The target is a DUF2383 domain-containing protein from Alphaproteobacteria.

Target sequence: MADHIDTLKKLHTRVIDSRDGYKRSREEVKDERGFVGFFDRRIAEREQFHTVIHRQLGAEGVEVNESGSTAAAAHRGWLALKDSLTGDDEAVYDEIITGEEQLLKLYDEAIAATAGKPEWSFLGTQRADVEKALAEARSEKQRHAA

Starting binder: SKLKELIKELKELIKELKKVPENKDQVALVEDVVDVAEAEENPDLEGAELAVVASAVRRVLRRQAREARARENQ

The predicted pose of the binder on its target:
């Protein structure tokens, strides 16, 4: 698949997954001071990211879905489980780090697939912000593990 | 497919959840996730969402195993 459309649709979905992951993580952690602020900033950031990607795909005539029946069912399943997950903050950091590493790979693929297309040049700034978020998550994991 | 493999994994995880009677309500909701996912016609678009539930179930099972061990050591 050399078509940038397929790559950008995958990226769009993964950015939404990242936003939703930060929302879930915010509800699972016990440490509310600086950690809550981090999650709120990442949620707002991912909202902005997927909206910009969606708008540019729309400008190219591409329709994207932001939810589906499986997504709705999965959310209900997670809601049933989340009380059992609260208080395992190290697991929360591990999940964030894994997801952000996967997101960076998709940004790299999307940037390569859109080389020479200035309408997609915003992807570089978004990638840099994901990289900062990953560094912050790794730092927070290390602080809690010590 | 990736979705079909995740569905298989989630079905095995449901068997483990059922071993703990307190999970009955959670089992019903996770089984609904499987039923909906099996009906999905665009399987590769929903794999990440199913992986979230599978990860959550694994984490619940891990926590419950730790709690059971702590209880045995009293």
């Amino acid at each position: 698949m050399a078509d940038h459309i397929d790559t950008l649709k995958k990226l769009h979905t993964r950015v939404i997954d990242s936003r939703d992951g930060y929302k879930r993580s915010r509800e699972e952690v016990k440490d509310e001071r600086g950690f809550v602020g981090f999650f709120d900033r990442r949620i707002a950031e991912r909202e902005q990211f997927h909206t910009v990607i969606h708008r540019q795909l729309g400008a190219e005539g591409v329709e994207v879905n932001e939810s589906g029946s499986t997504a709705a069912a999965a959310h209900r399943g997670w809601l049933a489980l989340k009380d059992s997950l609260t208080g395992d903050d190290e697991a929360v950091y591990d999940e964030i780090i894994t997801g952000e590493e996967q997101l960076l790979k998709l940004y790299d693929e999307a940037i390569a697939a859109t080389a020479g297309k200035p309408e997609w040049s915003f992807l570089g700034t978004q990638r840099a912000d994901v990289e900062k978020a990953l560094a912050e998550a790794r730092s927070e994991k290390q602080r809690h593990a010590a | 497919s990736k979705l079909k493999e995740l569905i298989k994994e989630l079905k095995e995880l449901i068997k483990e959840l059922k071993k703990v009677p307190e999970n009955k309500d959670q089992v019903a909701l996770v089984e609904d996730v499987v039923d909906v996912a099996e009906a999905e016609e665009n399987p590769d678009l929903e794999g990440a969402e199913l992986a979230v539930v599978a990860s959550a179930v694994r984490r619940v099972l891990r926590r419950q195993a730790r709690e059971a061990r702590a209880r045995e050591n009293q």

Every structure and every effect on binding described here comes from computation, not experiment.

Problem: Is the binder's triple replacement A28E/L29G/A48F enhancing, neutral or detrimental for affinity?

Solution: Strongly enhancing, by prediction, and this variant becomes the reference. In binder helix 3, A48 only grazes target R14 and D17, whereas F48 packs against both, plausibly because its ring reaches farther. In helix 2, G29 loosens the contact with target A80, and position 28 still has no steady partner. Binder Q26 trades target A80 for a hydrogen bond to S84, while binder V30 and V57 gain target L81. No single replacement can claim the credit.

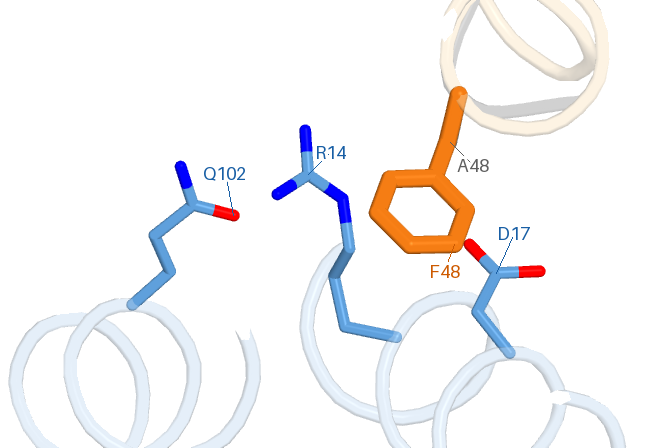
A48F with target R14, D17 and Q102, showing the old side chain in gray, the new in orange and target residues in blue. Here and below, any dashes link polar atoms that lie close in one sampled model; the discussion ignores those that don't recur across predictions.

Problem: Does L45D make this a weaker binder?

Solution: No, it is predicted to bind more strongly, and the reference now includes D45. The loop leucine brushes target T13; aspartate has no lasting contact but may suit an exposed position better. Binder E40 also gains a hydrogen bond to the backbone of target T70.

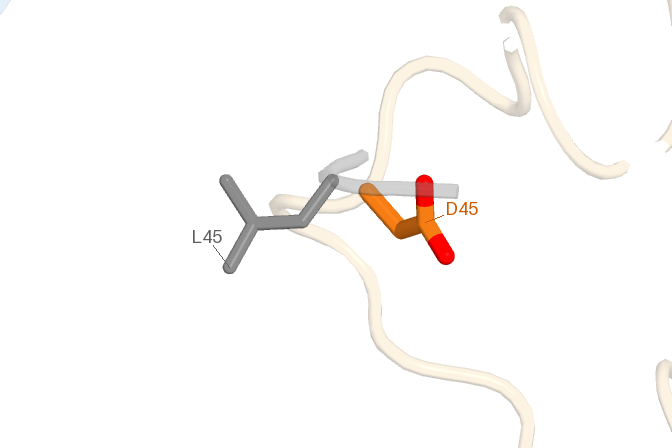
L45D, with no target residue close enough to draw.

Problem: Is L50Q a gain or a loss for binding?

Solution: A large predicted loss, so L50 stays. This helix 3 leucine only skims target T70, yet with glutamine the binder cannot be placed confidently. So light a contact does not explain the result.

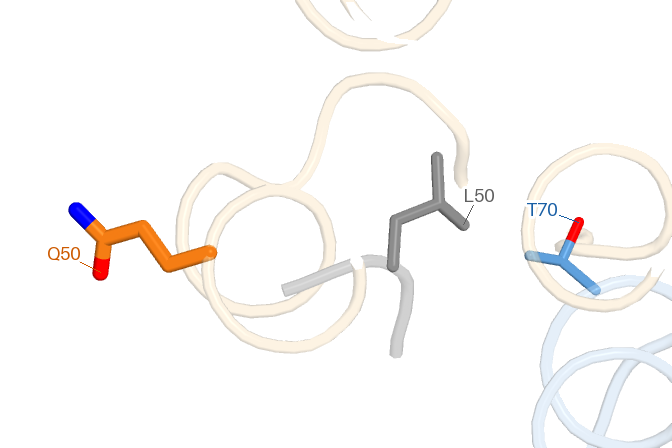
L50Q laid onto the reference pose, beside target T70.

Problem: Does A51Y lose or gain affinity relative to the reference?

Solution: It loses much of its computed affinity and is dropped. A51, in helix 3, has no steady partner, and tyrosine just reaches target T98. Binder V33 gains packing with target A74 and binder R59 a salt bridge to target E95, but binder E49 now lies near target D17. That repulsion, or the ring's bulk, may outweigh the gains.

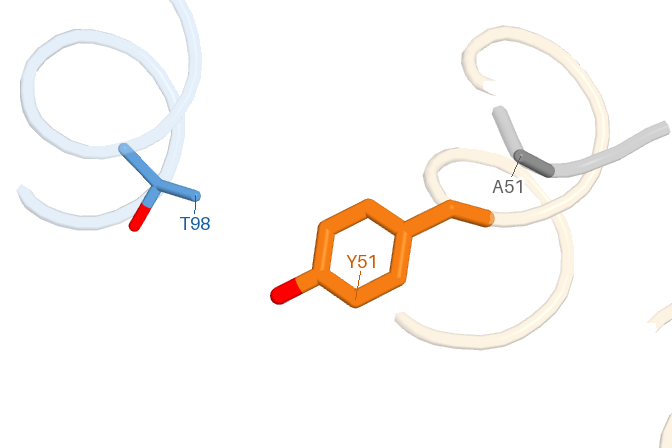
A51Y beside target T98.

Problem: How should Q26T/E46I be classed: enhancing, neutral or detrimental?

Solution: Highly detrimental in the model, and the reference stands. Q26 in helix 2 rests on target L81 and hydrogen-bonds to S84, while the binder's loop residue E46 pairs with target K10. The variant has no reliable placement; threonine may be too short, and isoleucine cannot form a salt bridge.

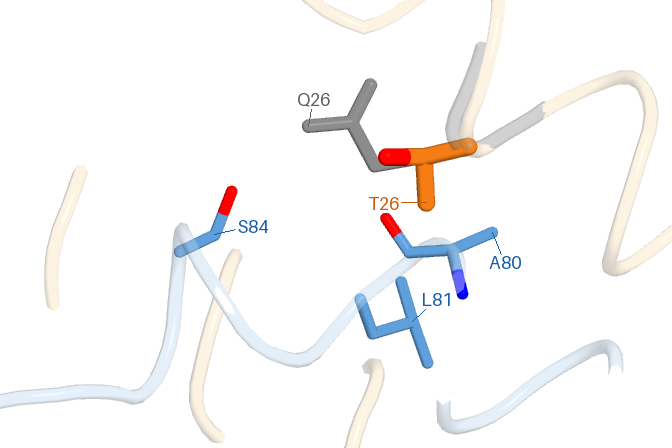
Q26T laid onto the reference pose, with target A80, L81 and S84.

Problem: Is binding any weaker with E40G/V52S?

Solution: It is predicted to be far stronger, and this variant becomes the reference. In the loop, G40 gives up the glutamate's hydrogen bonds to target T70. In helix 3, V52 grazes target R24, and S52 lightly meets both D17 and R24. Binder F48 gains target K10. Glycine may relax the loop and serine may suit its charged neighbours, but their effects cannot be separated.

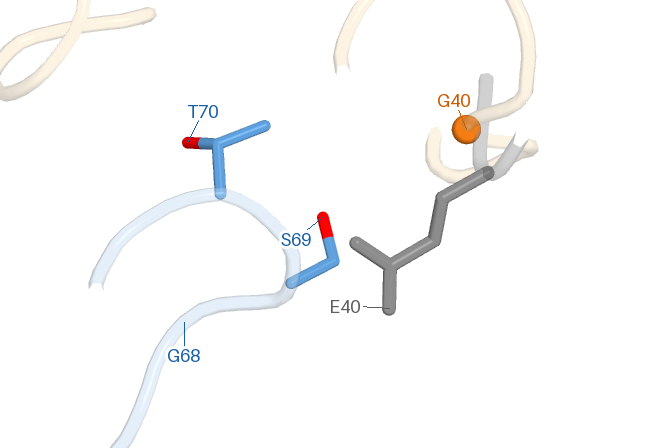
E40G with target G68, S69 and T70.

Problem: Would E46M/R63Y count as a gain or a loss?

Solution: A heavy computed loss, so neither is kept. Loop residue E46 lies against target K10. Binder R63, in helix 3, hydrogen-bonds to the target backbone at S84 and T86 and contacts D88. The variant's position is uncertain, perhaps partly because tyrosine cannot match arginine's several hydrogen-bond donors.

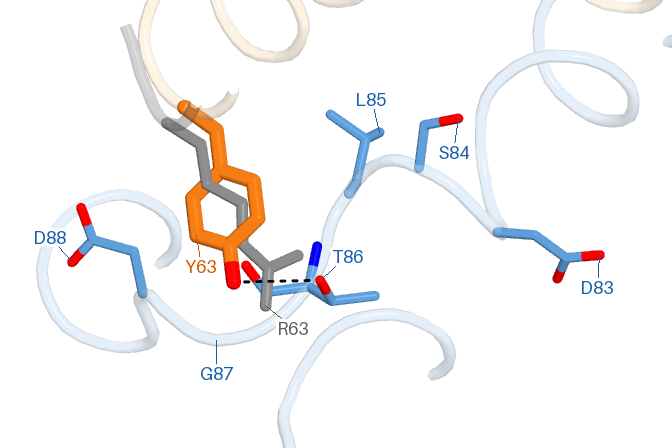
R63Y with the target stretch from D83 to D88.

Problem: Does affinity rise or fall with D32M/V33W/V36W?

Solution: Predicted affinity falls sharply, leaving the reference unchanged. In helix 2, D32 forms a salt bridge with target R76, V33 skims target A73, A74 and G77, and V36 sits on target A73. No convincing complex emerges for the variant, which removes a charge and probably crowds this close approach between helices.

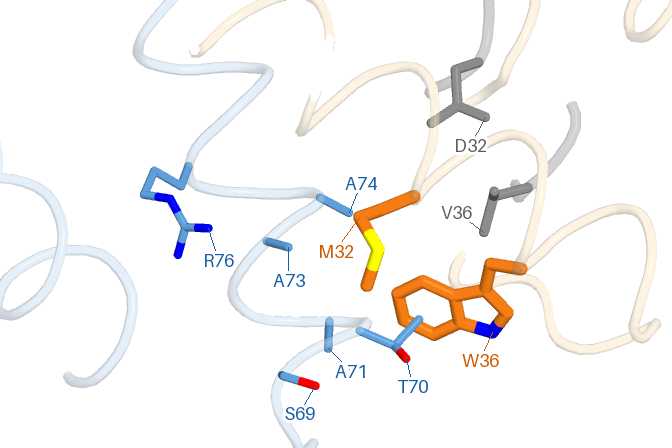
V36W and D32M with target S69, T70, A73, A74 and R76.

Problem: Is the effect of L50M/V57A/R66I enhancing, neutral or detrimental?

Solution: Very detrimental, as modelled, and the variant is set aside without a dependable pose. These helix 3 positions originally meet target T70 (lightly), L81 and D88, respectively. Alanine likely covers L81 less well, and isoleucine cannot keep the salt bridge to D88.

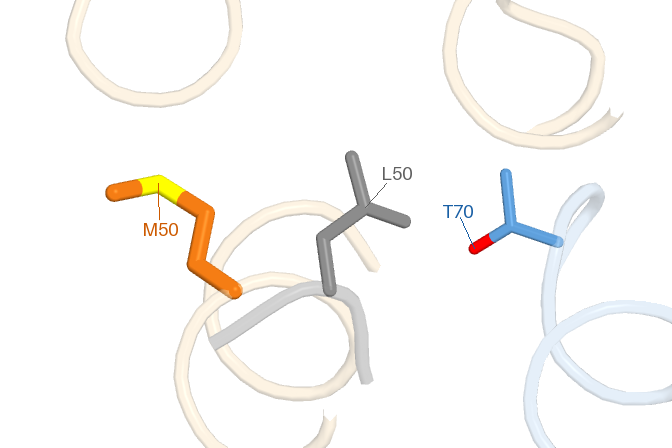
L50M laid onto the reference pose, near target T70.

Problem: Does G29D/R63A weaken the binder?

Solution: Yes, greatly, by prediction; the reference holds. G29 in helix 2 lies lightly against target G77 and A80, where aspartate may not fit. Alanine at 63 cannot supply arginine's hydrogen bonds to the target backbone. Either could explain why the variant has no clear binding position.

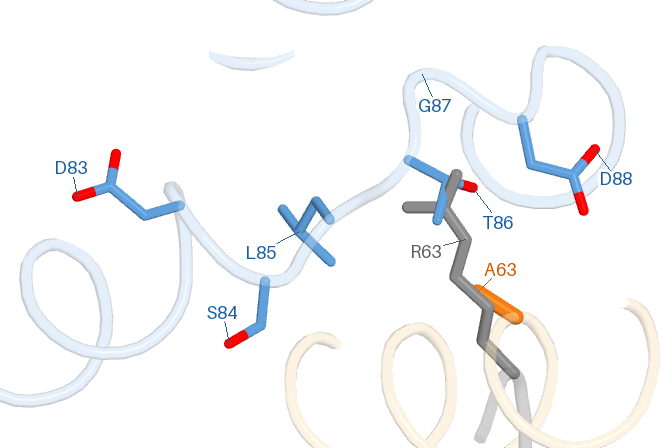
R63A with target S84, T86 and D88.

Problem: Is V33I/E46L/V57I a gain or a loss?

Solution: A major loss in modelled binding, so it is discarded. The reference valines face target A73, A74 and G77 from position 33 and target L81 from position 57, while binder E46 meets target K10. The variant cannot be placed reliably. Extra bulk or the missing negative charge could be responsible.

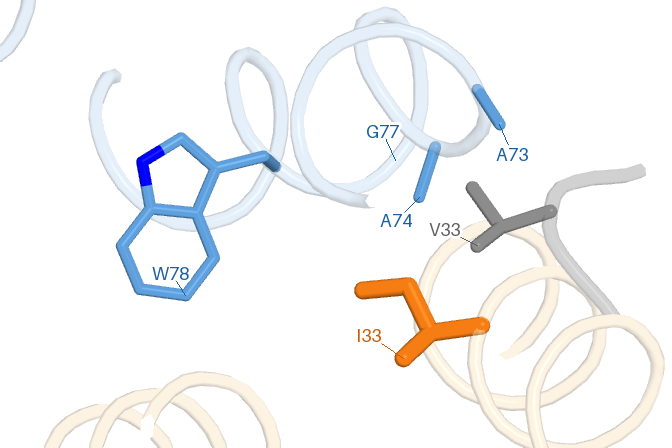
V33I with target A73, A74, G77 and W78.

Problem: Does V36L lose or gain affinity against the reference?

Solution: It is expected to lose a great deal, and V36 remains. Valine fits against target A73, whereas leucine leaves the pose unresolved. This lone replacement suggests that side-chain shape matters at this spot on helix 2, beyond being hydrophobic.

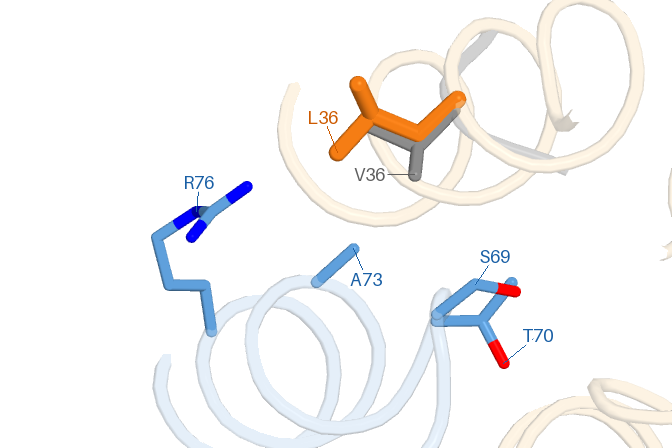
V36L laid onto the reference pose, with target S69, T70, A73 and R76.

Problem: Enhancing, neutral or detrimental: which describes V33E/V36A/F48Y?

Solution: Severely detrimental in the calculation, and nothing carries forward. Glutamate brings charge toward target A73 and A74, alanine offers A73 less surface, and tyrosine adds a hydroxyl to the ring that lies across target K10, T13, R14 and D17. With no trustworthy pose, each is only a possible cause.

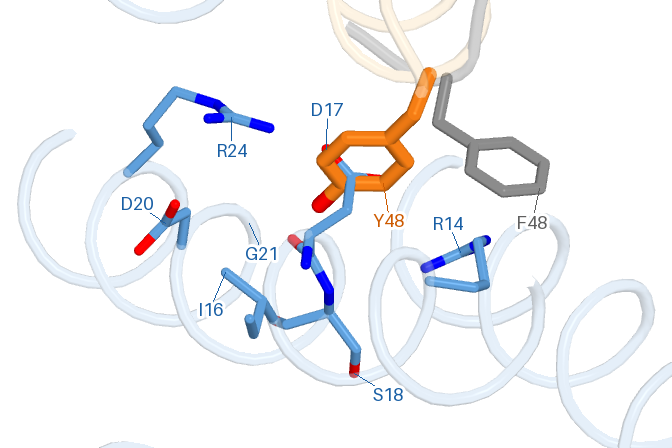
F48Y laid onto the reference pose, with target R14, D17, D20 and R24.

Problem: Does D32E/D45S/S55Y give a weaker binder?

Solution: Yes, a much weaker one is predicted, so the reference stays. E32 keeps the salt bridge to target R76, and loop position 45 still lacks a steady partner. In helix 3, Y55 leans on target E95 where serine made a hydrogen bond. Binder R59 gains a salt bridge to that glutamate, while binder R63 loses target D88. The larger ring may disturb the local fit.

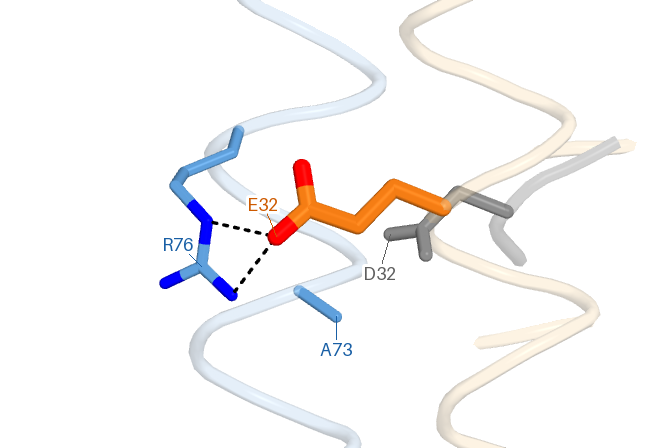
D32E with target A73 and R76.

Problem: Does F48W/A56I amount to a gain or a loss?

Solution: A steep predicted loss, and neither replacement is adopted. F48 already spans target K10, T13, R14 and D17, while binder A56, also in helix 3, brushes target L81 and L85. Both side chains grow, so crowding may be why no firm pose appears.

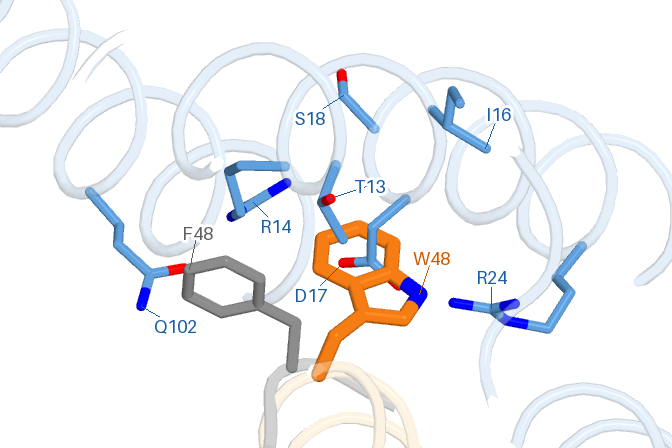
F48W laid onto the reference pose, with target T13, R14, D17 and Q102.

Problem: Does V33M/F48M/V57Y lose or gain affinity?

Solution: Computed affinity drops far below that of the reference, which is retained. M33 settles on target A73, and Y57 keeps target L81 while adding packing and a backbone hydrogen bond at G77. But M48 holds only target R14, and binder V30, R59 and V60 lose their packing with target L81, L85 and S84, respectively. The new contacts apparently fail to compensate.

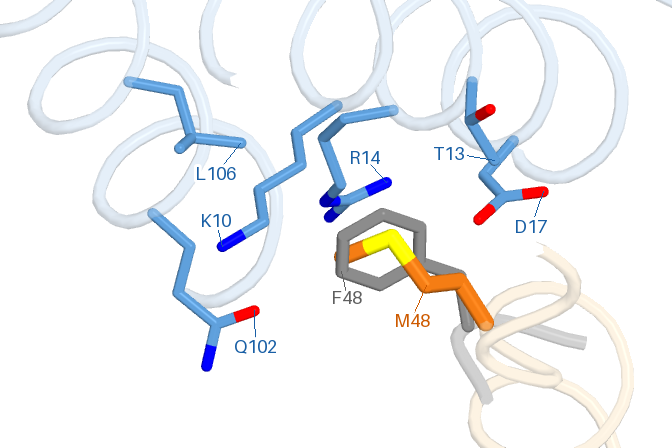
F48M with target K10, T13, R14 and D17.

The best design overall carries A28E/L29G/E40G/L45D/A48F/V52S and is predicted to bind far better than the start.

Final binder: SKLKELIKELKELIKELKKVPENKDQVEGVEDVVDVAEAGENPDDEGFELASVASAVRRVLRRQAREARARENQ

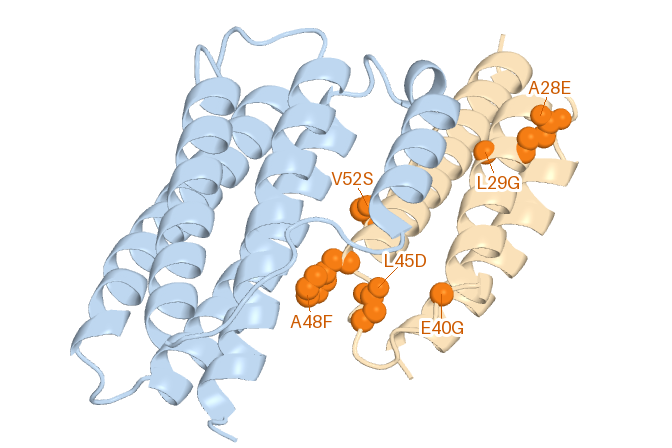
The final complex, with the target pale blue, the binder pale orange and side chains that differ from the start as orange spheres.

For this target, the predictions favor compact hydrophobic side chains at the centre: binder V36 and V53 on target A73 and A74, and binder V30, V57 and V60 around target L81. They favor phenylalanine at 48, across target K10, T13, R14 and D17, although that position never changes alone.

Polar contacts complete the modelled interface. Binder D32, R59 and R66 form salt bridges with target R76, E28 and D88, respectively. Binder Q26 and S55 hydrogen-bond to target S84 and E95, and binder R63 to the target backbone at S84 and T86. Aspartate is favored over leucine at 45, and glycines at 29 and 40 and serine at 52 belong to favored combinations.

The predictions argue most directly against V36L, L50Q and A51Y. They also disfavor combinations that enlarge the central valines, replace F48 or remove R63 or R66.